Q: How does a small protein hold a surface where oily patches sit among charges of both signs? The target is 2-amino-4-hydroxy-6-hydroxymethyldihydropteridine diphosphokinase from Bacillales, an enzyme of folate synthesis.
Target sequence: MNSYFIALGSNIGDRENYLKLAVYDLQALPSIEVVKLSSIYETDPVGFEEQSQFLNMVVELRSPLSPDELFQYTSSVEKKHHRTRDVYWGPRTLDIDILLYNMENVKTDDLDIPHPRMAQRLFVLRPLSDVLSGTFVIPGEAQSLSELIDHLPDKKGVYVWKQTSGDDVFALFES
Starting binder, a 74-residue minibinder: RRLAANFRSEAEFVPFMITEAYELYRRDRWPIRDVLAYVRFDAREFAPDDEEFVEKLIRTIRRLLEAEERRRRR

In silico complex, binder last:
Amino acid sequence: MNSYFIALGSNIGDRENYLKLAVYDLQALPSIEVVKLSSIYETDPVGFEEQSQFLNMVVELRSPLSPDELFQYTSSVEKKHHRTRDVYWGPRTLDIDILLYNMENVKTDDLDIPHPRMAQRLFVLRPLSDVLSGTFVIPGEAQSLSELIDHLPDKKGVYVWKQTSGDDVFALFES
Amino acid sequence: RRLAANFRSEAEFVPFMITEAYELYRRDRWPIRDVLAYVRFDAREFAPDDEEFVEKLIRTIRRLLEAEERRRRR
């Protein structure tokens, strides 16, 4: 039985709905249990690139799946939202990244876990702190999650968009 | 490998069924009971000897659709 933390992001269309369906896709697979959801955060655009604001969240999973098997499933979840019949006009609507796998490192052609830049990304660290203790230390880092957040040079641009409530794991999407 | 092959098929079937169930409810206005009956039929054809698979898929879709129904009534 493995512990996973997964980042979900969406920046086009009905962003919350894409996150919601992704969480239910994860829960529906017999070999996956959704353990906890973060709040949903909205992130301001970065740089001069044209892009909509992201909604971001983190999901804690428990699963006997290997990292490669979980990656195969999360890729399938991403691809069902891909606008293949209108590829020219249809950007990706859902991004799923595996952030953490137990307290272990995985590096393959397709996977780099812990995610190599998560320690510098407030839009990852903020929702991650909803599902992990502030004293948690990401493998390969020297600082705790709280310290990483405190020491970020820029703490702006990530705001709570929809807050979790209650003890029911799925309460976020049931209101 | 038996498990790996079954997993690959589940990985495609489950997200498809979630989306289809959601669209039948929202777009086609099917009552939740009818959507769940349809899903159960397809899931049993997909995995005829795996009751845990079928029941977990049904429970998950029921939760999704009931939550969606509550949102629409507000």
């Amino acid at each position: 039985m493995n512990s996973y933390f997964i980042a979900l992001g969406s920046n086009i269309g009905d962003r919350e709905n894409y996150l919601k369906l992704a969480v239910y896709d994860l829960q529906a697979l017999p070999s996956i249990e959704v353990v906890k959801l973060s709040s949903i955060y909205e992130t301001d655009p970065v740089g001069f690139e044209e892009q909509s604001q992201f909604l971001n969240m983190v999901v804690e999973l428990r699963s006997p799946l290997s990292p490669d098997e979980l990656f195969q499933y999360t890729s399938s979840v991403e691809k069902k939202h891909h606008r293949t019949r209108d590829v020219y006009w249809g950007p990706r609507t859902l991004d799923i990244d595996i952030l953490l796998y137990n307290m272990e490192n995985v590096k393959t052609d397709d996977l780099d876990i812990p995610h190599p830049r998560m320690a510098q990304r407030l839009f990852v660290l903020r929702p991650l702190s909803d599902v992990l203790s502030g004293t948690f230390v990401i493998p390969g880092e020297a600082q705790s999650l709280s310290e990483l957040i405190d020491h970020l040079p820029d703490k702006k641009g990530v705001y709570v968009w929809k807050q979790t409530s209650g003890d029911d794991v799925f309460a976020l999407f049931e209101s | 490998r038996r498990l790996a092959a079954n997993f690959r098929s589940e990985a495609e079937f489950v997200p498809f069924m979630i989306t289809e169930a959601y669209e039948l409810y929202r777009r086609d206005r099917w009552p939740i009971r009818d959507v769940l009956a349809y899903v159960r039929f397809d899931a049993r054809e997909f995995a005829p000897d795996d009751e845990e698979f079928v029941e977990k898929l049904i429970r998950t879709i029921r939760r999704l659709l009931e939550a969606e129904e509550r949102r629409r009534r507000r």

A: It has to cover the oily parts without stranding the charged ones. On the target, Leu21, Ala28, Leu29, Pro30, Leu65 and Tyr73 offer greasy contact, while Lys20 and Lys80 carry positive charge and Asp25, Glu33 and Glu174 negative. The binder meets them with its first and third helices. Everything described here, shapes and outcomes alike, comes from a prediction model rather than an experiment, and real binding may differ.

Q: Take I18T + R63Y on the starting binder. What do the old residues do?

A: Ile18, in helix 1, lies against the target's Asp25 and Ala28. Arg63, in helix 3, rests on Tyr24 and Phe170 and forms a salt bridge with Glu174. With both swaps, predicted affinity decreases sharply, and the model no longer places the binder with confidence, so the new contacts can't be read. A likely reason is that threonine is less oily than isoleucine and tyrosine can't replace arginine's charge, but the pair isn't separated.

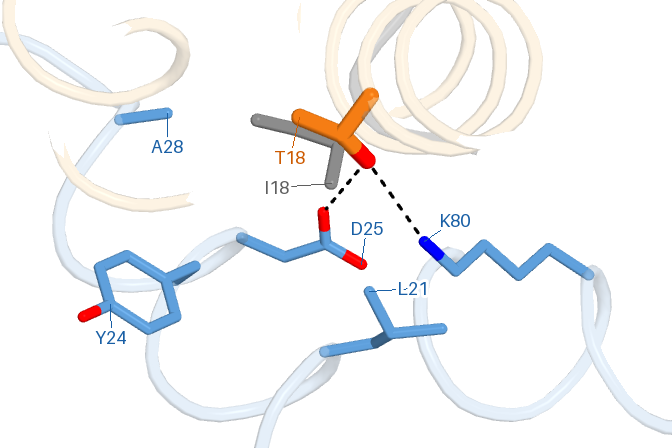
The I18T swap, with the old side chain in gray, the new one in orange and the target's Leu21, Tyr24, Asp25, Ala28 and Lys80 in blue. In every panel, a dashed line is a polar contact in that particular model; the discussion ignores those that don't recur across predictions.

Q: Next is E10D + V14I + T19Y, all in helix 1. What is at stake?

A: Glu10 only grazes Leu29, Pro30 and Tyr73. Val14 sits on Ala28, and Thr19 hydrogen-bonds to Lys80. The combination is predicted to be strongly damaging, again without a trustworthy placement. Tyrosine is much larger than threonine, so crowding near Lys80 is one possible cause.

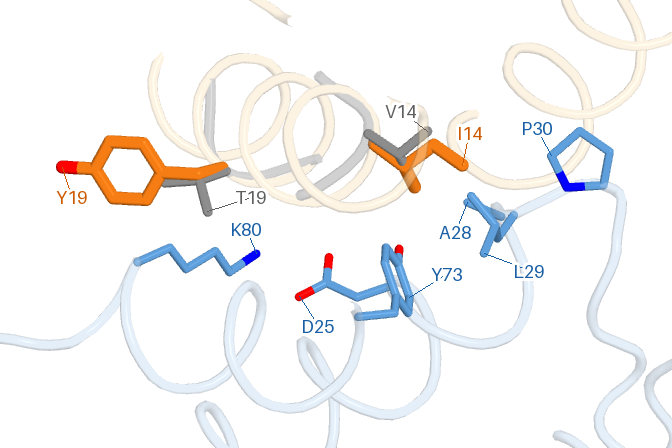
The V14I and T19Y swaps laid onto the earlier design's pose, near the target's Asp25, Ala28, Leu29, Pro30, Tyr73 and Lys80.

Q: What about F7L + K56R + L64Q? Lysine to arginine at least keeps the charge.

A: Phe7, in helix 1, covers Leu29, Leu65, Glu69 and Gln72. In helix 3, Lys56 hydrogen-bonds to the backbone of Gln27, Leu29 and Ile32, and Leu64 nestles against Lys20, Leu21 and Tyr24. By the model, this design is far less likely to bind, and its pose is uncertain. Glutamine is a polar stand-in for an oily leucine, which may contribute; whether arginine fits lysine's place can't be told from this mixture.

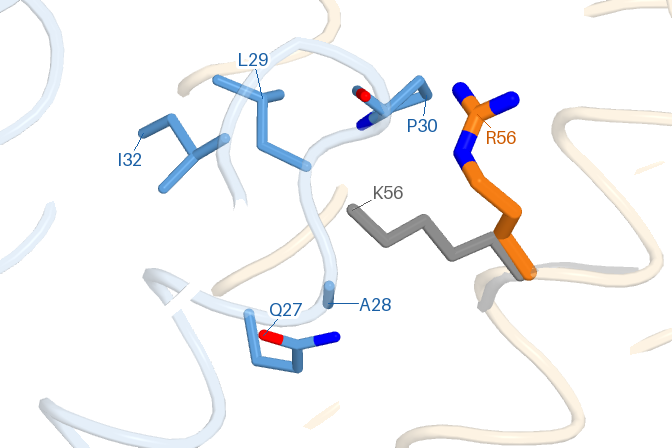
The K56R swap laid onto the earlier design's pose, with the target's Gln27, Ala28, Leu29, Pro30 and Ile32.

Q: Suppose position 64 stays oily: A11S + K56N + L64V?

A: Ala11 touches Tyr73, and its backbone hydrogen-bonds to Ser76. Lys56 and Leu64 have the roles just described. Predicted binding is greatly reduced, and no reliable arrangement emerges. Asparagine is shorter than lysine and uncharged, so it may fail to reach the same backbone groups, though three swaps share the blame.

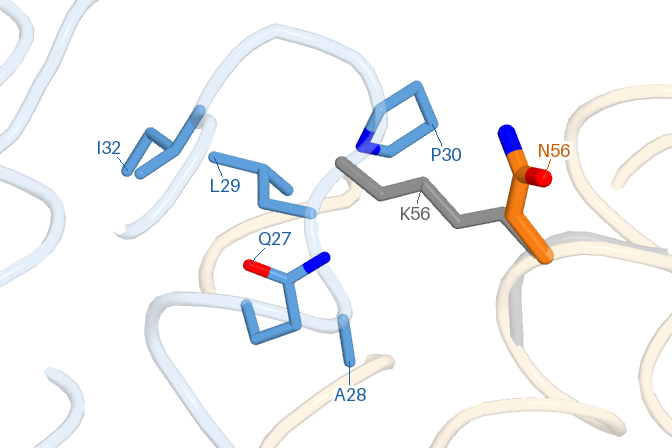
The K56N swap laid onto the earlier design's pose, with the target's Gln27, Ala28, Leu29, Pro30 and Ile32.

Q: Now P15D + R74K. Could an acid at 15 attract Lys80?

A: Pro15 leans on Tyr73 and Lys80, and its backbone hydrogen-bonds to Lys80. Arg74, in the tail, touches Ser175 and hydrogen-bonds to its backbone. The attraction doesn't pay off: the pair is predicted to be severely damaging, with the pose left unsettled. Placing a charge where proline touches Tyr73 may cost more than it gains, but R74K is not ruled out as a cause.

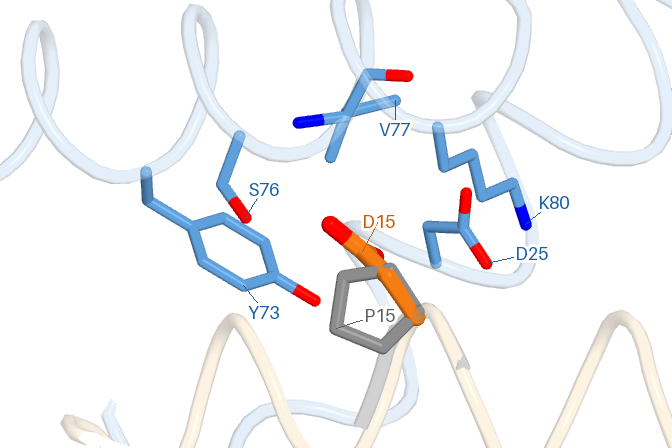
The P15D swap laid onto the earlier design's pose, with the target's Asp25, Tyr73, Ser76, Val77 and Lys80.

Q: And E12H + V14I + K56L?

A: Glu12 makes only slight contact with Ser76, Val14 sits on Ala28, and Lys56 holds the backbone of the Gln27 to Ile32 stretch. Predicted affinity drops steeply, and the model can't settle on a pose. Leucine has no polar group with which to replace lysine's hydrogen bonds, a plausible part of the loss.

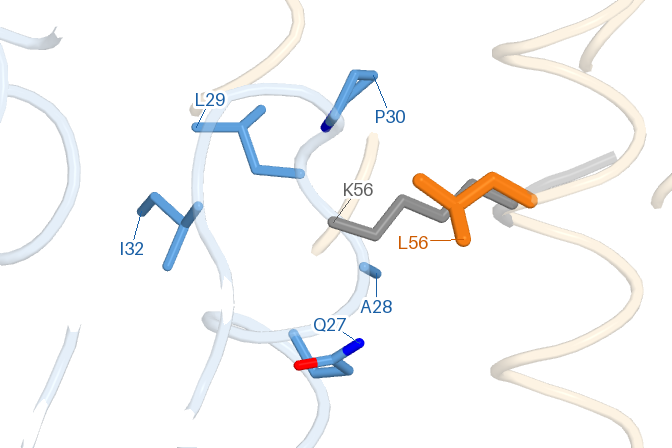
The K56L swap laid onto the earlier design's pose, with the target's Gln27, Ala28, Leu29, Pro30 and Ile32.

Q: Consider I18V + A67G, which trims both helices.

A: Ile18 touches Asp25 and Ala28, and Ala67, in helix 3, touches Glu174. Predicted binding is greatly improved, so both swaps are kept and this becomes the best design so far. Val18 still meets Asp25 but not Ala28, and Gly67 has only a faint contact with Glu174. Elsewhere, Arg63 adds a salt bridge with Asp168, and Arg71 reaches Glu174 and Ser175. Less bulk may let the arginines settle nearer the acids, but the two swaps aren't tested apart.

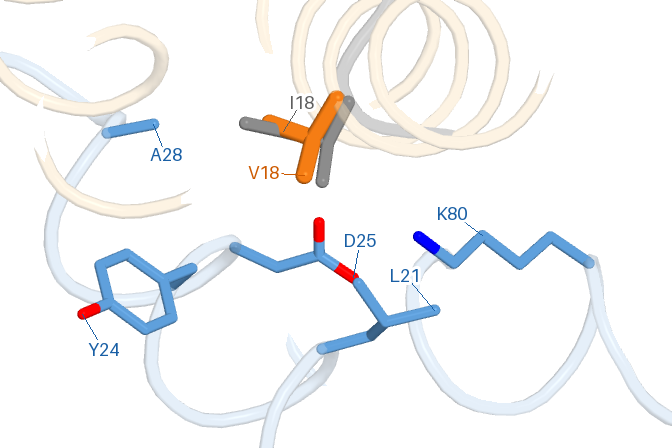
The I18V swap, with the target's Leu21, Tyr24, Asp25, Ala28 and Lys80.

Q: On that new background, what does Y22H + R44E do?

A: Tyr22, late in helix 1, hydrogen-bonds to Asn17 and covers Asn17, Lys20 and Leu21. Arg44, in helix 2, has no lasting contact with the target. Predicted binding is essentially unchanged, so the best design so far stands. His22 keeps only Leu21, while the binder's Arg26 gains a salt bridge with Asp14 and Arg71 a hydrogen bond to the backbone of Ser175. Those gains may offset what the smaller ring gives up.

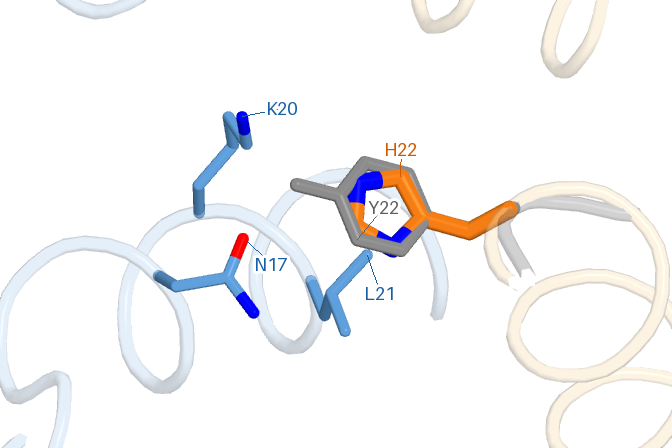
The Y22H swap, with the target's Asn17, Lys20 and Leu21.

Q: F7Y + P15A + L57P moves a proline around. Is that harmless?

A: Phe7 covers Leu65, Glu69 and Gln72. Pro15 touches Tyr73, Val77 and Lys80, and Leu57, in helix 3, brushes Ala28. This design is predicted to be far worse than the best so far. Tyr7 loses Gln72, Ala15 keeps its backbone hydrogen bond but touches only Lys80, and Lys56 loses Leu29 even as Pro57 gains firmer contact with Ala28. Proline tends to disrupt helices, so L57P is a reasonable suspect, not a proven one.

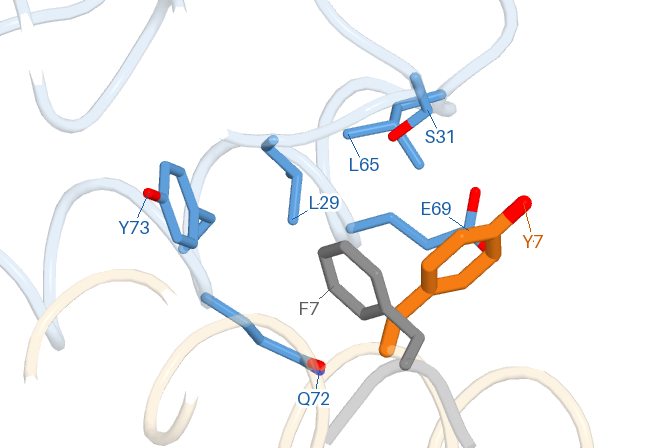
The F7Y swap, with the target's Leu29, Ser31, Leu65, Glu69, Gln72 and Tyr73.

Q: Then F7Y + Y22H + R63M tests tyrosine at 7 in other company.

A: Phe7 and Tyr22 have the contacts already given. Arg63 touches Tyr24 and Phe170 and has salt bridges with Asp168 and Glu174. The trio is predicted to be tolerated, with no real change and nothing carried forward. Tyr7 has no lasting contact and His22 keeps Leu21. Met63 still covers Tyr24 and Phe170 but can't form salt bridges; a new one from Arg71 to Glu16 may compensate. F7Y alone therefore looks an unlikely culprit in the preceding loss.

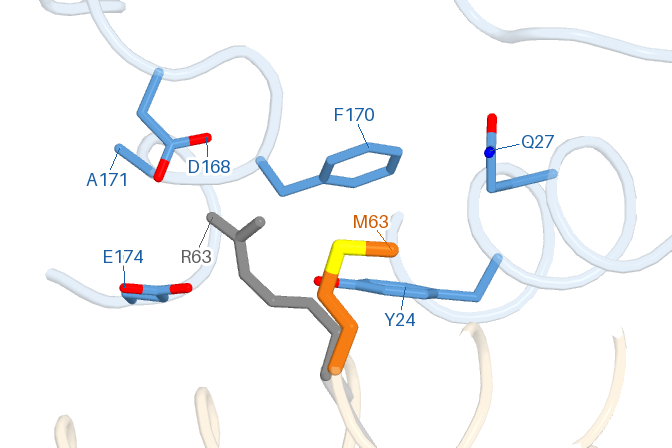
The R63M swap, with the target's Tyr24, Gln27, Asp168, Phe170, Ala171 and Glu174.

Q: V14I + Y22H: does the larger aliphatic fit this time?

A: Val14 touches Ala28 and Leu29, and Tyr22 again holds Asn17, Lys20 and Leu21. Predicted affinity stays about level, and the best design so far is retained. Ile14 keeps both of valine's contacts, and His22 keeps Leu21. Pro15 gains Asp25 while Val18 loses it. Both residues at 14 are oily and similar in size, which probably explains the tolerance.

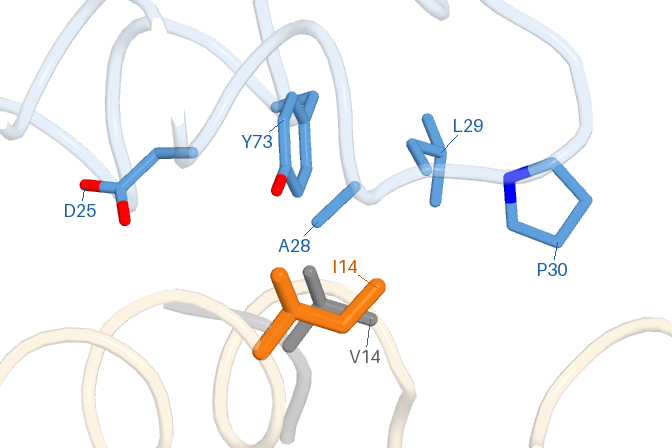
The V14I swap, with the target's Asp25, Ala28, Leu29, Pro30 and Tyr73.

Q: What of K56Y + L64M? Tyrosine can still hydrogen-bond.

A: In the best design so far, Lys56 hydrogen-bonds to the backbone of Gln27, Leu29, Pro30 and Ile32 and has a salt bridge with Glu33. Leu64 covers Lys20, Leu21 and Tyr24. The model makes this pair much less likely to bind. Tyr56 hydrogen-bonds only to Gln27, through its backbone and side chain, and touches Ala28 and Pro30. Met64 keeps just Tyr24, which Thr60 and Arg63 no longer touch. A neutral tyrosine can't pair with Glu33, which probably hurts.

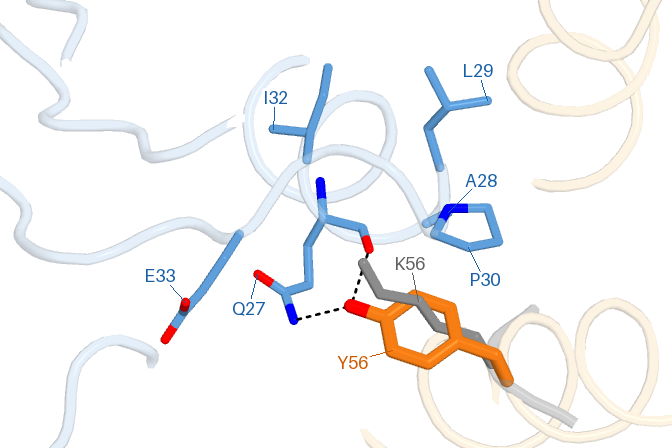
The K56Y swap, with the target's Gln27, Ala28, Leu29, Pro30, Ile32 and Glu33.

Q: V18I + G67S puts some size back in both places. Any benefit?

A: Val18 touches Asp25, and Gly67 is only lightly in contact with Glu174. Predicted binding is greatly reduced, even though contacts are added: Ile18 regains Ala28, and Ser67 touches Glu174 and hydrogen-bonds to Lys20 and to the backbone of Phe173. Arg71, however, loses Glu174 and Ser175. Added bulk may suit this spot poorly, but the contacts alone don't account for so large a drop.

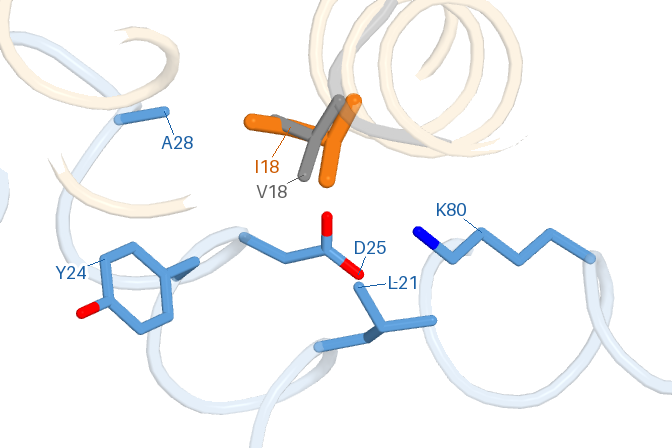
The V18I swap, with the target's Leu21, Tyr24, Asp25, Ala28 and Lys80.

Q: If Arg71 matters, E10Y + R71S should show it.

A: Glu10 grazes Leu29, Pro30 and Tyr73. Arg71, in helix 3, touches Glu174 and Ser175 but also lies near Lys20, a like charge. The swaps are predicted to be tolerated, with binding about the same and the best design so far unchanged. Tyr10 has only a glancing contact with Leu29, and Ser71 hydrogen-bonds to the backbone of Glu174. Losing the repulsion from Lys20 may balance the lost arginine contacts.

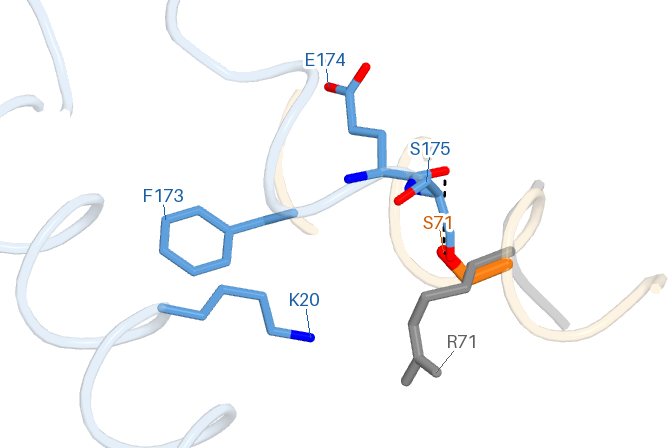
The R71S swap, with the target's Lys20, Phe173, Glu174 and Ser175.

Q: Does tyrosine at 56 fare differently in E12H + K56Y + L57M, with Leu64 intact?

A: Glu12 and Leu57 make only marginal contact, with Ser76 and Ala28, whereas Lys56 holds its backbone partners and Glu33. Predicted affinity decreases heavily, and the placement becomes unreliable. The loss of lysine's charge again fits the result, without proving that it acts alone.

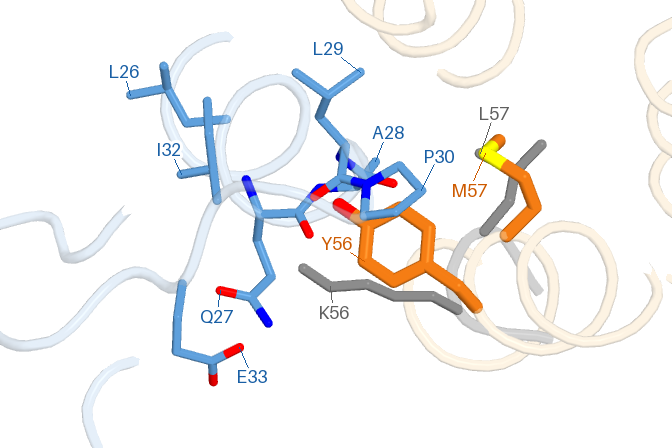
The K56Y and L57M swaps laid onto the earlier design's pose, with the target's Leu26, Gln27, Ala28, Leu29, Pro30, Ile32 and Glu33.

Q: V18F + T19W brings in two big aromatics. Can the surface take them?

A: Val18 touches Asp25, and Thr19 hydrogen-bonds to Lys80. The pair is predicted to be highly damaging, with no dependable pose. Both newcomers are far bulkier than the residues they replace, so a clash is a fair inference, though not one that can be pinned on either.

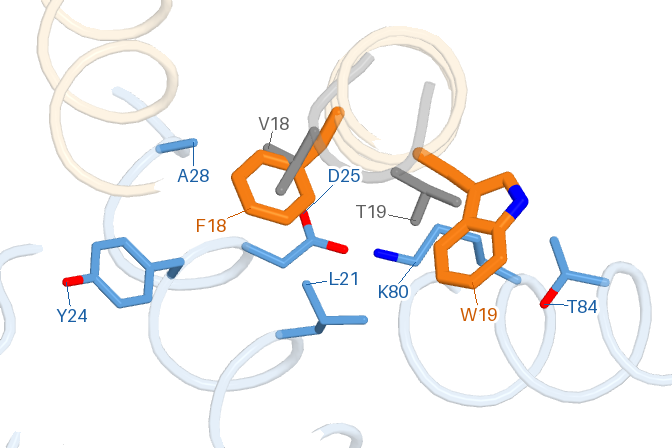
The V18F and T19W swaps, with the target's Leu21, Tyr24, Asp25, Ala28, Lys80 and Thr84.

Q: R2S + F41A + R72A lies away from the interface. Can it matter?

A: Arg2 is in the leading loop, Phe41 in helix 2 and Arg72 in helix 3, and none has a lasting contact with the target. Predicted binding is plainly improved, so all three swaps are kept in a new best design so far. The replacements don't touch the target either. The contacts don't explain the gain, and no single swap can claim it.

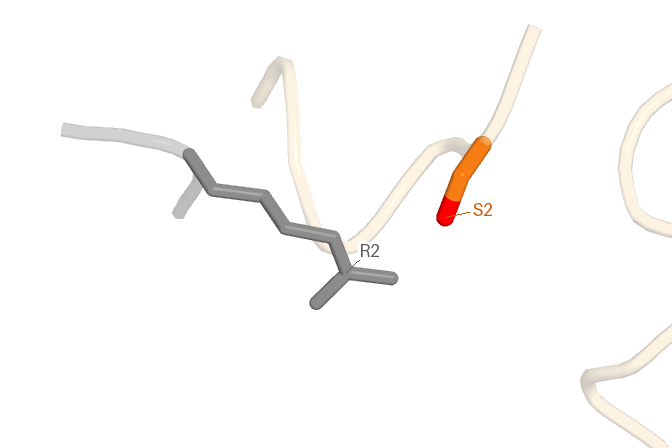
The R2S swap, with the old binder laid onto the new pose and no target residue close enough to be drawn.

Q: And Y22H + E52R on top of that?

A: Tyr22 hydrogen-bonds to Asn17 and covers Asn17 and Leu21, while Glu52, in helix 3, has no lasting contact. Predicted binding is unchanged, so neither swap is adopted. His22 keeps Leu21, Arg52 stays clear of the target, and Arg71 gains a salt bridge with Glu16, which may offset the lost hydrogen bond.

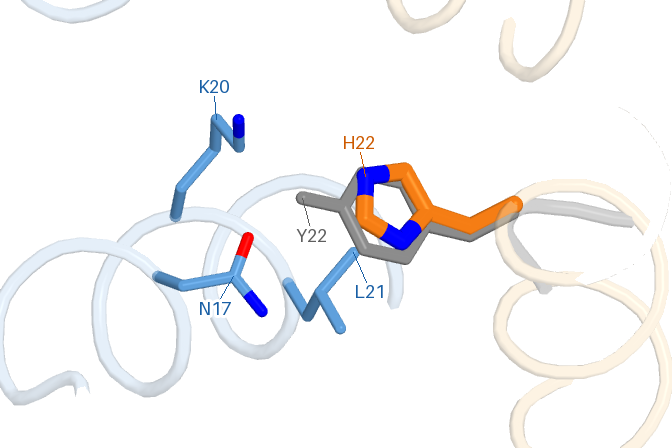
The Y22H swap, with the target's Asn17, Lys20 and Leu21.

Q: Which design finishes ahead?

A: The one carrying I18V + A67G and then R2S + F41A + R72A. It is predicted to bind far better than the starting binder.
Final binder: RSLAANFRSEAEFVPFMVTEAYELYRRDRWPIRDVLAYVRADAREFAPDDEEFVEKLIRTIRRLLEGEERRARR

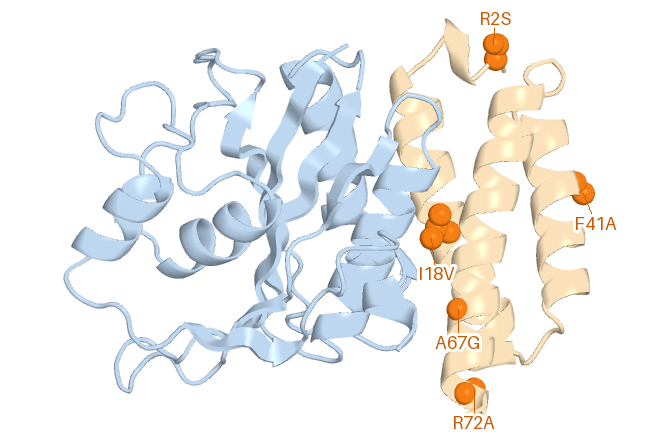
The whole final complex, with the target in pale blue, the binder in pale orange and the side chains that differ from the start as orange spheres.

Q: So what does this target want from a binder?

A: The predictions favor a lysine at 56 above all. Arginine, asparagine, leucine and tyrosine there all appear in damaging designs, though never alone. Its neighbor Leu64 should probably stay: glutamine, valine and methionine all coincide with losses, but always beside a change at 56. In helix 1, position 14 wants a modest aliphatic, valine or isoleucine, against Ala28 and Leu29. Position 18, by Asp25, seems to prefer valine, and 19, by Lys80, a small polar threonine rather than a large aromatic. Pro15 is best left alone, since aspartate and alanine both accompany losses. Position 67 seems to favor glycine, though its evidence is tied to position 18.

Some positions are more forgiving. Phe7 gives oily cover near Leu65, yet tyrosine can be tolerated. Histidine at 22 is tolerated every time, as are methionine at 63 and serine at 71 in the combinations tried, so no single arginine there looks indispensable. What to avoid is bulk near Asp25 and Lys80, loss of the charge at 56 and, more tentatively, proline within helix 3. Extra contacts alone are a poor guide: one design gains several and is still predicted to bind much worse.